The target, a DUF3562 domain-containing protein from Nocardia: MRDDEDTQIQFALERLIRRHPEVPPSRVAGVVAQAREVFVDAKVRNFVPLLIERRAALELAAMSGVQSVPAHP

The starting binder, a 118-residue nanobody: EVQLVESGGGVVQPGRSLRLSCAASGFFLEVYDMHWVRQAPGKGLEWIGNIDFQGITKYNPSLKSLVTISRDDSTNTLYLQMNSLRAEDTAIYYCARELWLTTVLDYWGKGTLVTVSS

The predicted pose of the binder on its target:
């Protein structure tokens, strides 16, 4: 059902926002929206929310990897 | 928990302006498409307009020149500015959140009453 898929995508968005406090929420939303477009025409929809979240997480991780690495004790 | 609380309603004279507020909690307003909807006494729901998560606004063509939707991301608050109010603008005004990137409104406030009367 499209409603279940849409709800699961919204949950994925909220998880990613919480997991990436260093990224503005609107920027996380943009990354997820772009990831969602990759699967808009997918024939098999069972895992689309998971695939969106995985793709968005990889993109967000790449963004975090460019930050300065602080020295930690 | 998601909450939307409208405020700023009341009795105003025709021709005046009024700004309504919608305080959001439990989510980041800037992430979602947000809508204003009203219901006049004895009538159905009328869509006023929305602001999408990128900040772009769209309006009901019949109201476009009279209303402006804006938001303040720092206070997580949505606004509706109404100008040149008329008796027919008497209604309960609701803010509502769109289920992310759909056309489905999943959370509604309780509404704020605006009465336009001389």
């Amino acid at each position: 059902m499209r409603d279940d898929e849409d709800t699961q995508i919204q949950f994925a968005l909220e998880r990613l926002i919480r997991r990436h406090p260093e990224v503005p929420p609107s920027r996380v939303a943009g990354v997820v929206a772009q990831a969602r477009e990759v699967f808009v025409d997918a024939k098999v929809r069972n895992f689309v929310p998971l695939l969106i979240e995985r793709r968005a997480a990889l993109e967000l991780a790449a963004m975090s990897g460019v930050q300065s690495v602080p020295a930690h004790p | 928990e998601v909450q939307l609380v409208e405020s700023g309603g009341g009795v105003v004279q025709p021709g005046r302006s009024l700004r309504l507020s919608c305080a959001a909690s439990g989510f980041f307003l800037e992430v979602y498409d947000m809508h204003w909807v009203r219901q006049a006494p004895g009538k159905g729901l009328e869509w006023i307009g929305n602001i999408d998560f990128q900040g772009i606004t769209k309006y009901n063509p019949s109201l476009k020149s009279l209303v402006t939707i804006s938001r303040d991301d720092s206070t997580n608050t949505l606004y509706l500015q109404m100008n040149s109010l008329r008796a027919e603008d008497t209604a309960i005004y609701y803010c509502a959140r769109e289920l992310w990137l759909t056309t489905v409104l999943d959370y509604w406030g309780k509404g704020t009453l605006v009465t336009v009367s001389s």

The site is mostly helical. Target residues I9, L13, I17, P25, A29, V32 and A33 form a nonpolar surface, bordered by the polar D6, Q10, E14, S26 and R36. From the binder's CDR1, F28 and V31 rest on target I17 and P25, while E30 and Y32 hydrogen-bond to target S26 and E14, respectively. F53 in CDR2 touches target A29. In CDR3, W100 lies across the nonpolar surface, L101 meets target R36, and T102 meets target D6. Numbering is sequential along each chain and follows no antibody scheme.

All structures and mutation effects here are computed predictions, not measurements.

## Mutant 1: W100F

The prediction for W100F is greatly impaired binding relative to the start. Binder W100 contacts target I9, Q10, L13, A29, V32 and A33, and its backbone hydrogen-bonds to Q10. The mutant cannot be placed reliably on the target, so its contacts are unknown, though the smaller ring may cover this surface less well. W100 stays.

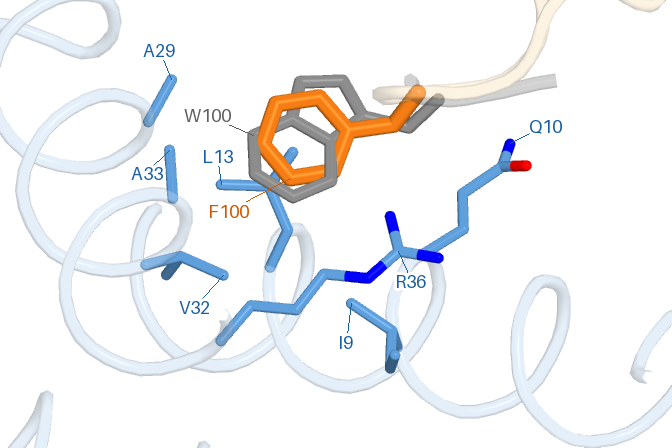
W100F beside target I9, Q10, L13, A29, V32 and A33, with the old side chain gray, the new one orange and target residues blue. Only one of the repeated predictions is pictured each time, with dashes for its possible hydrogen bonds; a bond that most other predictions lack is treated as absent in the text.

## Mutant 2: T102S/T103G

After T102S/T103G, the interface is predicted to be much more stable. In CDR3, S102 touches target D6 as threonine did, and position 103 has no lasting contact before or after. Nearby, binder L99 gains contact with D6. Removing the branched threonines may let the loop settle more comfortably, but neither mutation can be credited alone. Both are carried forward.

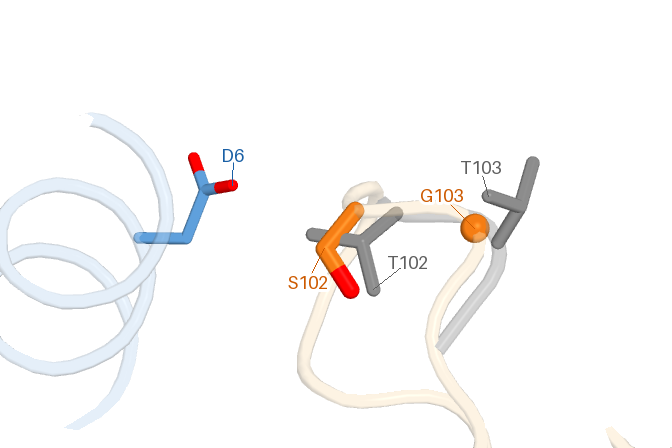
T102S/T103G with target D6.

## Mutant 3: D33N

In the modelled complex, D33N binds more favorably than the best design so far. Neither side chain at this CDR1 position holds a contact with the target, so contacts do not explain the gain. Asparagine keeps the shape of aspartate without its negative charge, which might help near a target rich in acidic residues. N33 is kept.

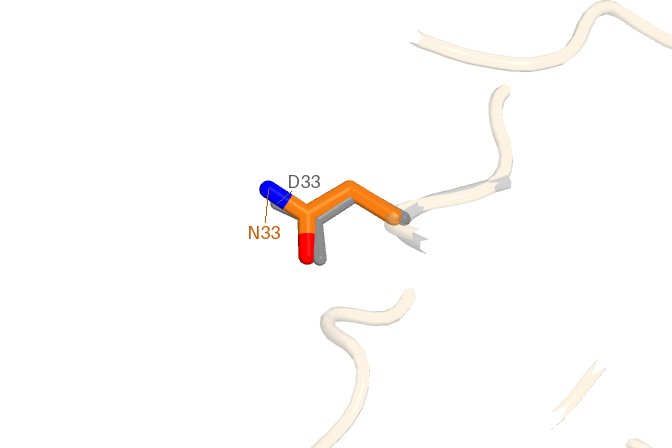
D33N, with no target residue near enough to draw.

## Mutant 4: L99V/W100F

With L99V/W100F, the binder is predicted to underperform the best design so far. Binder L99 by now lies against target D6 and Q10, whereas the shorter valine reaches only D6. F100 keeps the backbone hydrogen bond to Q10 but loses target I9 and A33. Binder E30 picks up target P25 and binder L101 picks up A33, apparently without making up the difference. The cost cannot be divided between the mutations, and both are dropped.

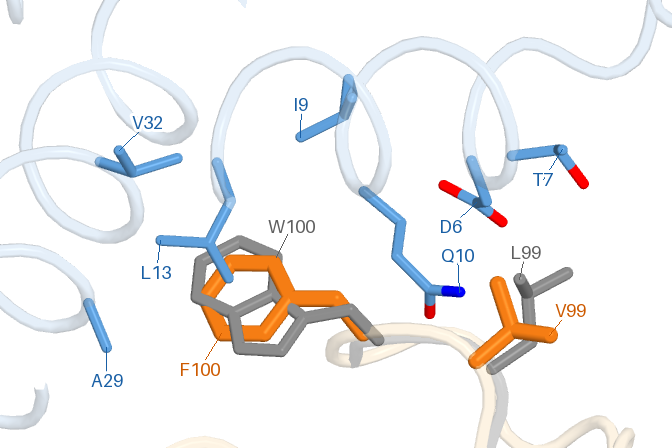
L99V/W100F with target D6, I9, Q10, L13, A29 and V32.

## Mutant 5: Y32R/L99F

Introduced into the best design so far, Y32R/L99F produces a large loss in predicted binding. Beforehand, binder Y32 leans on target Q10 and hydrogen-bonds to E14, while binder L99 touches D6 and Q10. Arginine could in principle pair with E14, but no dependable arrangement of the complex emerges, so neither new side chain can be assigned contacts. Neither is kept.

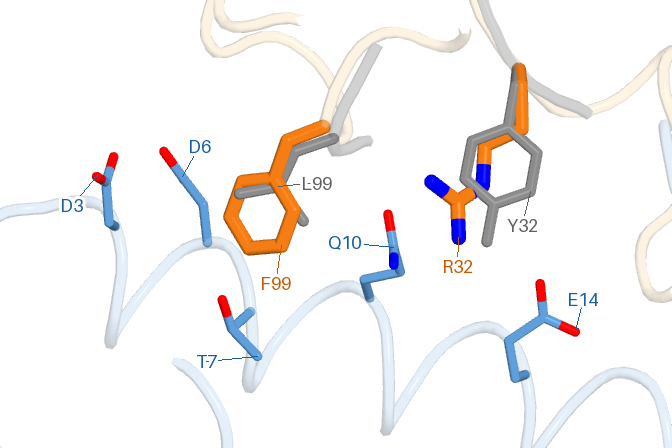
Y32R/L99F laid onto the earlier design's pose, with target D3, D6, T7, Q10 and E14.

## Mutant 6: E30D/W100F

For E30D/W100F, computed binding is strongly impaired. Binder E30 hydrogen-bonds to the side chain and backbone of target S26; aspartate, a carbon shorter, still touches S26 but makes neither bond. F100 loses target A33. Elsewhere, binder L101 leaves target R36 and binder F53 gains target G30. Shorter reach at either mutated position could account for the decline, and the pair is discarded.

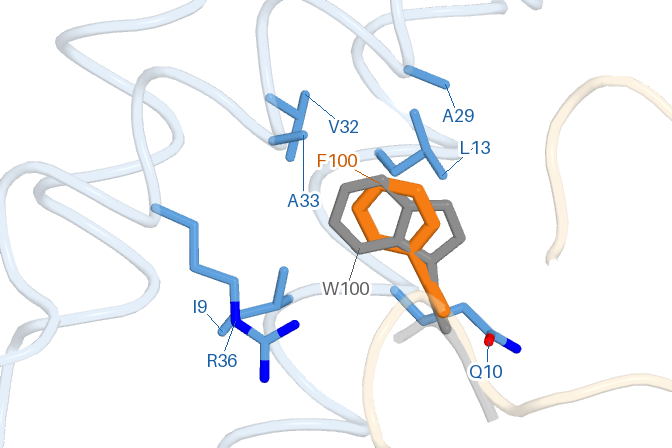
The W100F mutation of this pair, with target I9, Q10, L13, A29, V32, A33 and R36.

## Mutant 7: D106I

The interface after D106I is expected to be about as stable as before. In CDR3, D106 only grazes target Q10, and isoleucine makes no consistent contact. Binder R97 gains a hydrogen bond to Q10, while binder E30 loses its bond to the side chain of target S26. These shifts may offset each other. D106 is retained.

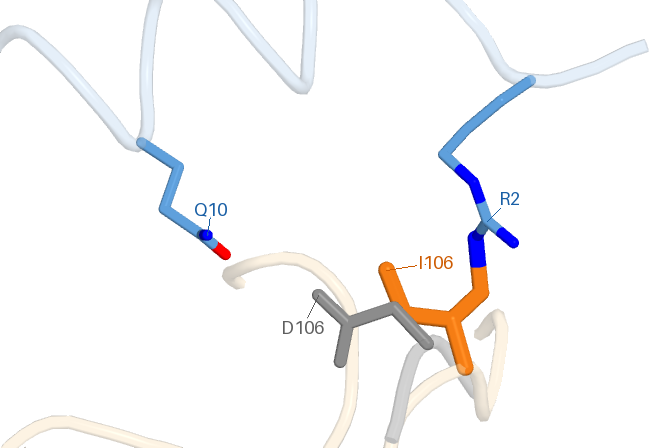
D106I with target R2 and Q10.

## Mutant 8: Y32A

Modelled with the target, Y32A binds far less favorably than the best design so far. Alanine has neither the ring that rests on target Q10 nor the hydroxyl that can bond to E14, and it falls out of steady contact. Binder E30 gains target P25, seemingly to little effect. Because this mutation comes alone, it points to the tyrosine as an important part of the interface. Y32 stays.

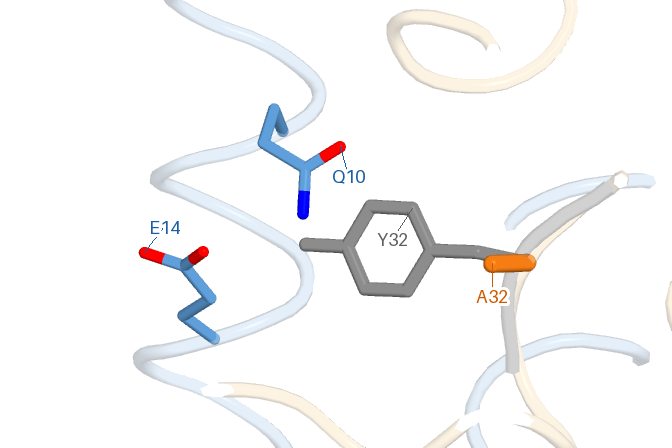
Y32A with target Q10 and E14.

## Mutant 9: V31A

With V31A, the binder is predicted to outperform the best design so far. Binder V31 touches target L13, I17, P25 and A29, and alanine keeps only P25. Its neighbors, however, gain: Y32 now packs against target L13 and E14, and E30 against P25, although binder L101 loses target R36. A smaller side chain may let the rest of CDR1 fit more closely, so a residue's own contacts can be a poor guide to its value. A31 is carried forward.

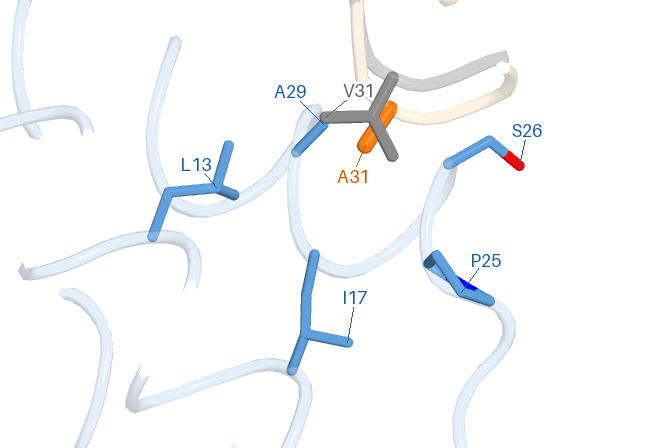
V31A with target L13, I17, P25, S26 and A29.

## Mutant 10: R97Q

Added to the best design so far, R97Q produces no net change in predicted binding. Arginine and glutamine alike only brush target Q10 from the base of CDR3, suggesting that the positive charge contributes little here. R97 remains.

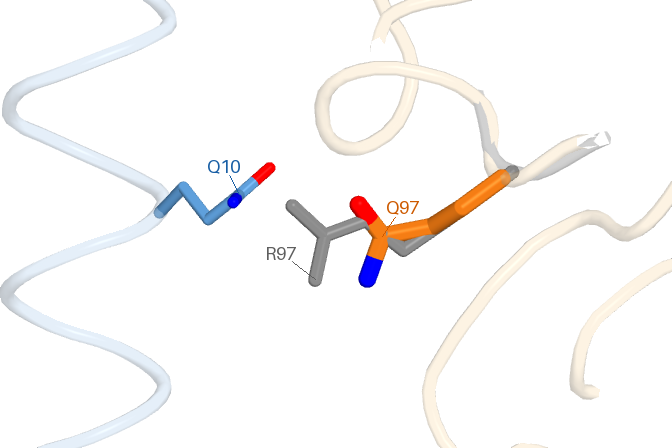
R97Q with target Q10.

## Mutant 11: D106A

The prediction for D106A is essentially unaltered binding. The faint contact with target Q10 disappears, and binder R97 and Y107 both form hydrogen bonds to Q10. Extra bonds need not help, perhaps because these polar groups could bond just as well to water. The mutation is not kept.

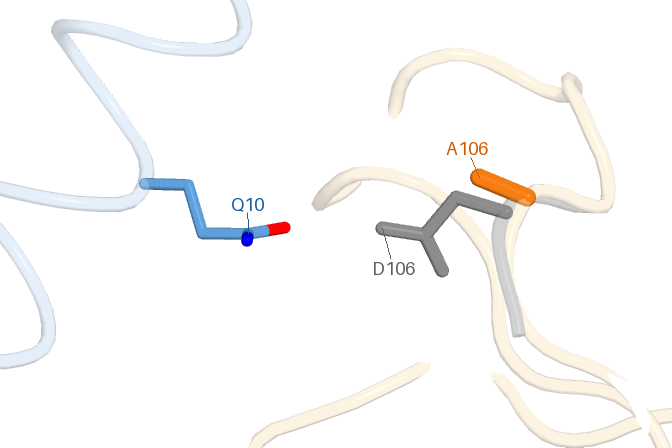
D106A with target Q10.

## Mutant 12: F53L/L99F

After F53L/L99F, the computed interface is much less stable. Binder F53 covers target A29, G30 and A33, small residues that leave room for a flat ring, whereas leucine reaches only A29. Binder F99 keeps target D6 and Q10 and adds T7, but binder S102 loses D6. Either change could be costly, and this pair cannot separate them. Both are dropped.

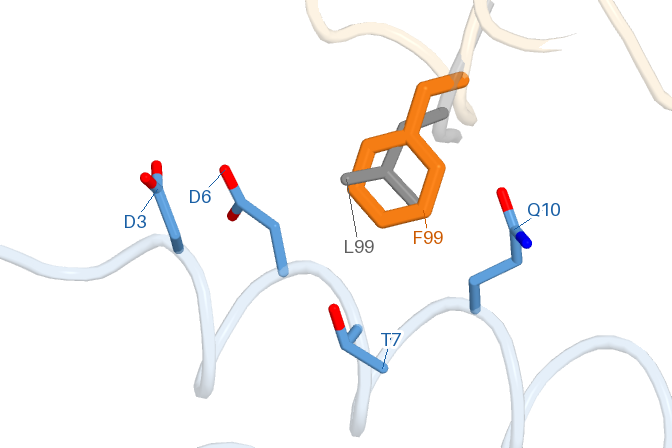
The L99F mutation of this pair, with target D3, D6, T7 and Q10.

## Mutant 13: D106P

In the modelled complex, D106P binds about as favorably as the best design so far. Proline gives up the marginal contact with target Q10, and binder R97 again hydrogen-bonds to Q10. Isoleucine, alanine and proline differ widely in shape yet fare alike, so position 106 appears to matter little to the interface. D106 stays.

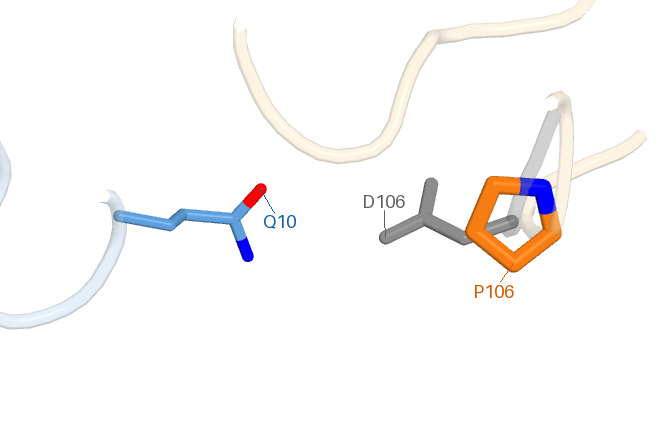
D106P with target Q10.

## Mutant 14: E98Q

With E98Q, the binder is predicted to fall far short of the best design so far. Both side chains at this CDR3 position scarcely reach target Q10, and binder L101 even regains target R36, so the contacts do not account for the loss. The glutamate's charge might help hold the loop in shape, but that is conjecture. E98 is retained.

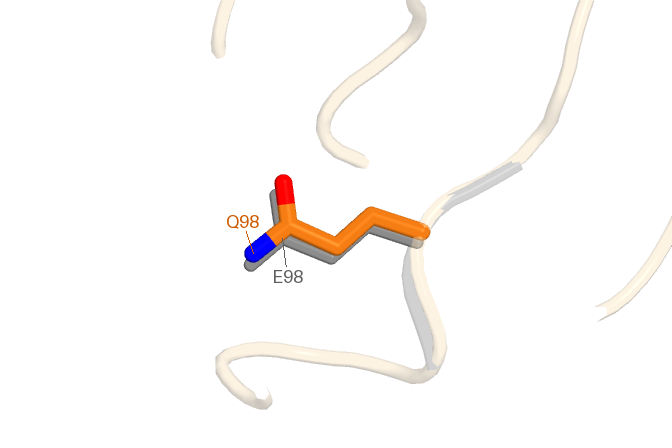
E98Q, with no target residue close enough to show.

## Mutant 15: W100Y

Placed in the best design so far, W100Y produces a large loss in computed binding. Tyrosine keeps target I9, Q10, L13 and V32, along with the backbone bond to Q10. It also reaches target R36 and hydrogen-bonds to the backbone of A33. However, it no longer packs against A29 or A33, and binder Y32 loses target L13. A new polar bond seems a poor substitute for tryptophan's broad nonpolar face. W100 stays.

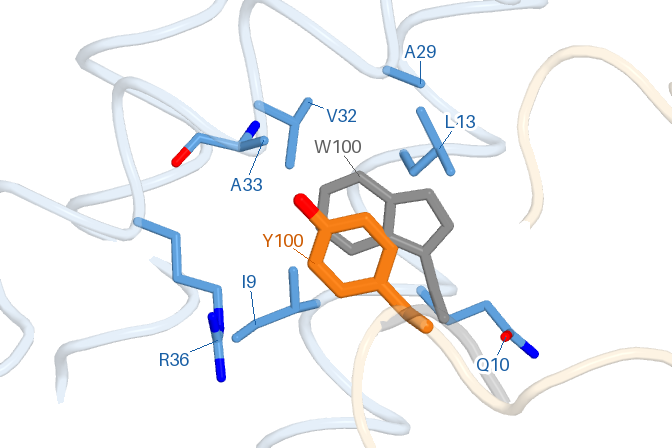
W100Y with target I9, Q10, L13, A29, V32, A33 and R36.

## Mutant 16: W100M

For W100M, predicted binding is severely impaired. Methionine touches target I9, Q10, L13 and V32 but loses A29 and A33, and its backbone bonds to target R36 instead of Q10. Binder L101 gains A33, while binder Y32 loses L13. Nonpolar character alone appears insufficient, as a slim, flexible chain cannot span what the fused rings do. The mutation is discarded.

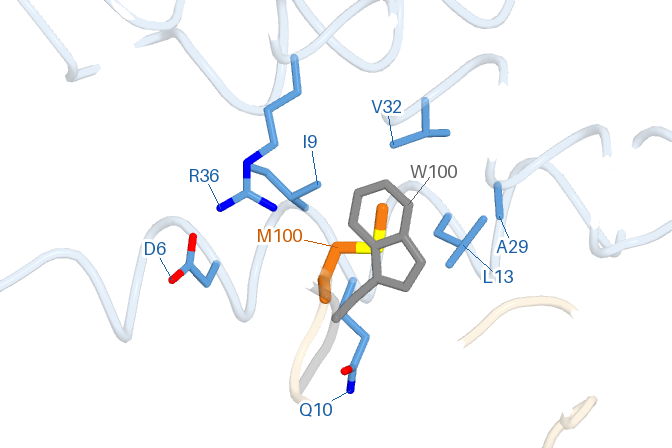
W100M with target D6, I9, Q10, L13, A29, V32 and R36.

## Mutant 17: L99F

The interface after L99F is predicted to be far less stable. Phenylalanine keeps leucine's contacts with target D6 and Q10 and adds R2 and T7, yet binder S102 again loses D6. The bulky ring may crowd this polar end of the helix and shift CDR3. Since L99F is so costly alone, the pairs containing it say little about Y32R or F53L individually. L99 stays.

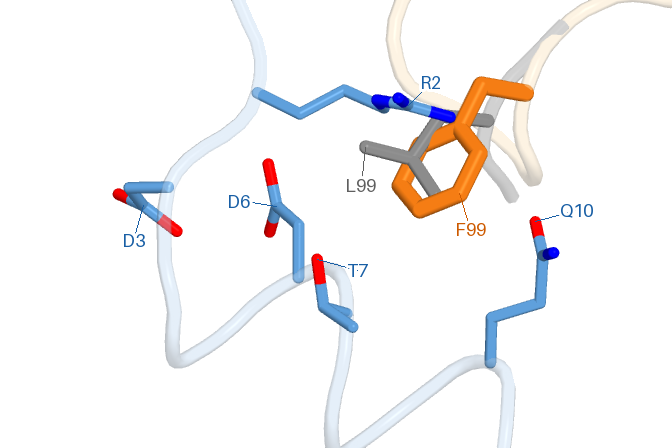
L99F with target R2, D3, D6, T7 and Q10.

## The best design and what the target favors

The best design overall is mutant 9: EVQLVESGGGVVQPGRSLRLSCAASGFFLEAYNMHWVRQAPGKGLEWIGNIDFQGITKYNPSLKSLVTISRDDSTNTLYLQMNSLRAEDTAIYYCARELWLSGVLDYWGKGTLVTVSS

It carries V31A/D33N/T102S/T103G, is predicted to bind far better than the start, and has a confidently modelled interface.

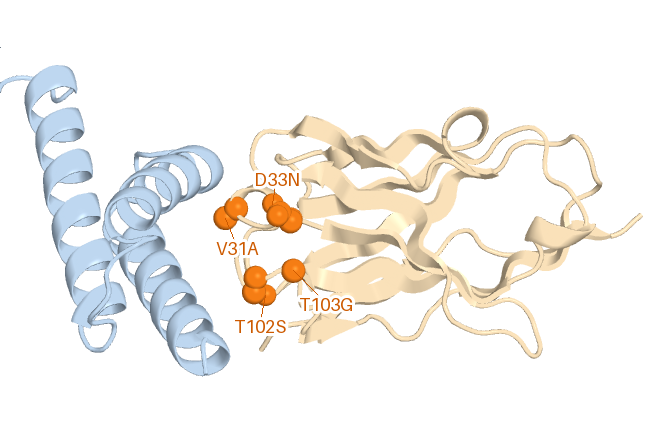
The whole final complex, with the target pale blue, the binder pale orange and the side chains that differ from the start as orange spheres.

The predictions favor tryptophan at binder position 100, spanning the nonpolar surface from target I9 and L13 to A29, V32 and A33 while its backbone bonds to Q10. They also favor tyrosine at 32, which combines ring packing with a hydrogen bond to target E14, and a medium-sized leucine at 99 against target D6 and Q10. Binder F28 on target I17 and P25, E30 bonded to target S26, and F53 over target A29, G30 and A33 extend the interface, though no mutant isolates their contributions.

Around these residues, the predictions favor small or neutral side chains: alanine at 31, asparagine at 33, and serine with glycine at 102 and 103. Positions 97 and 106 tolerate the replacements tried, whereas 98 favors glutamate over glutamine despite hardly meeting the target. The changes to avoid, by these predictions, are shrinking W100, stripping the ring from Y32, enlarging L99 to phenylalanine and neutralizing E98.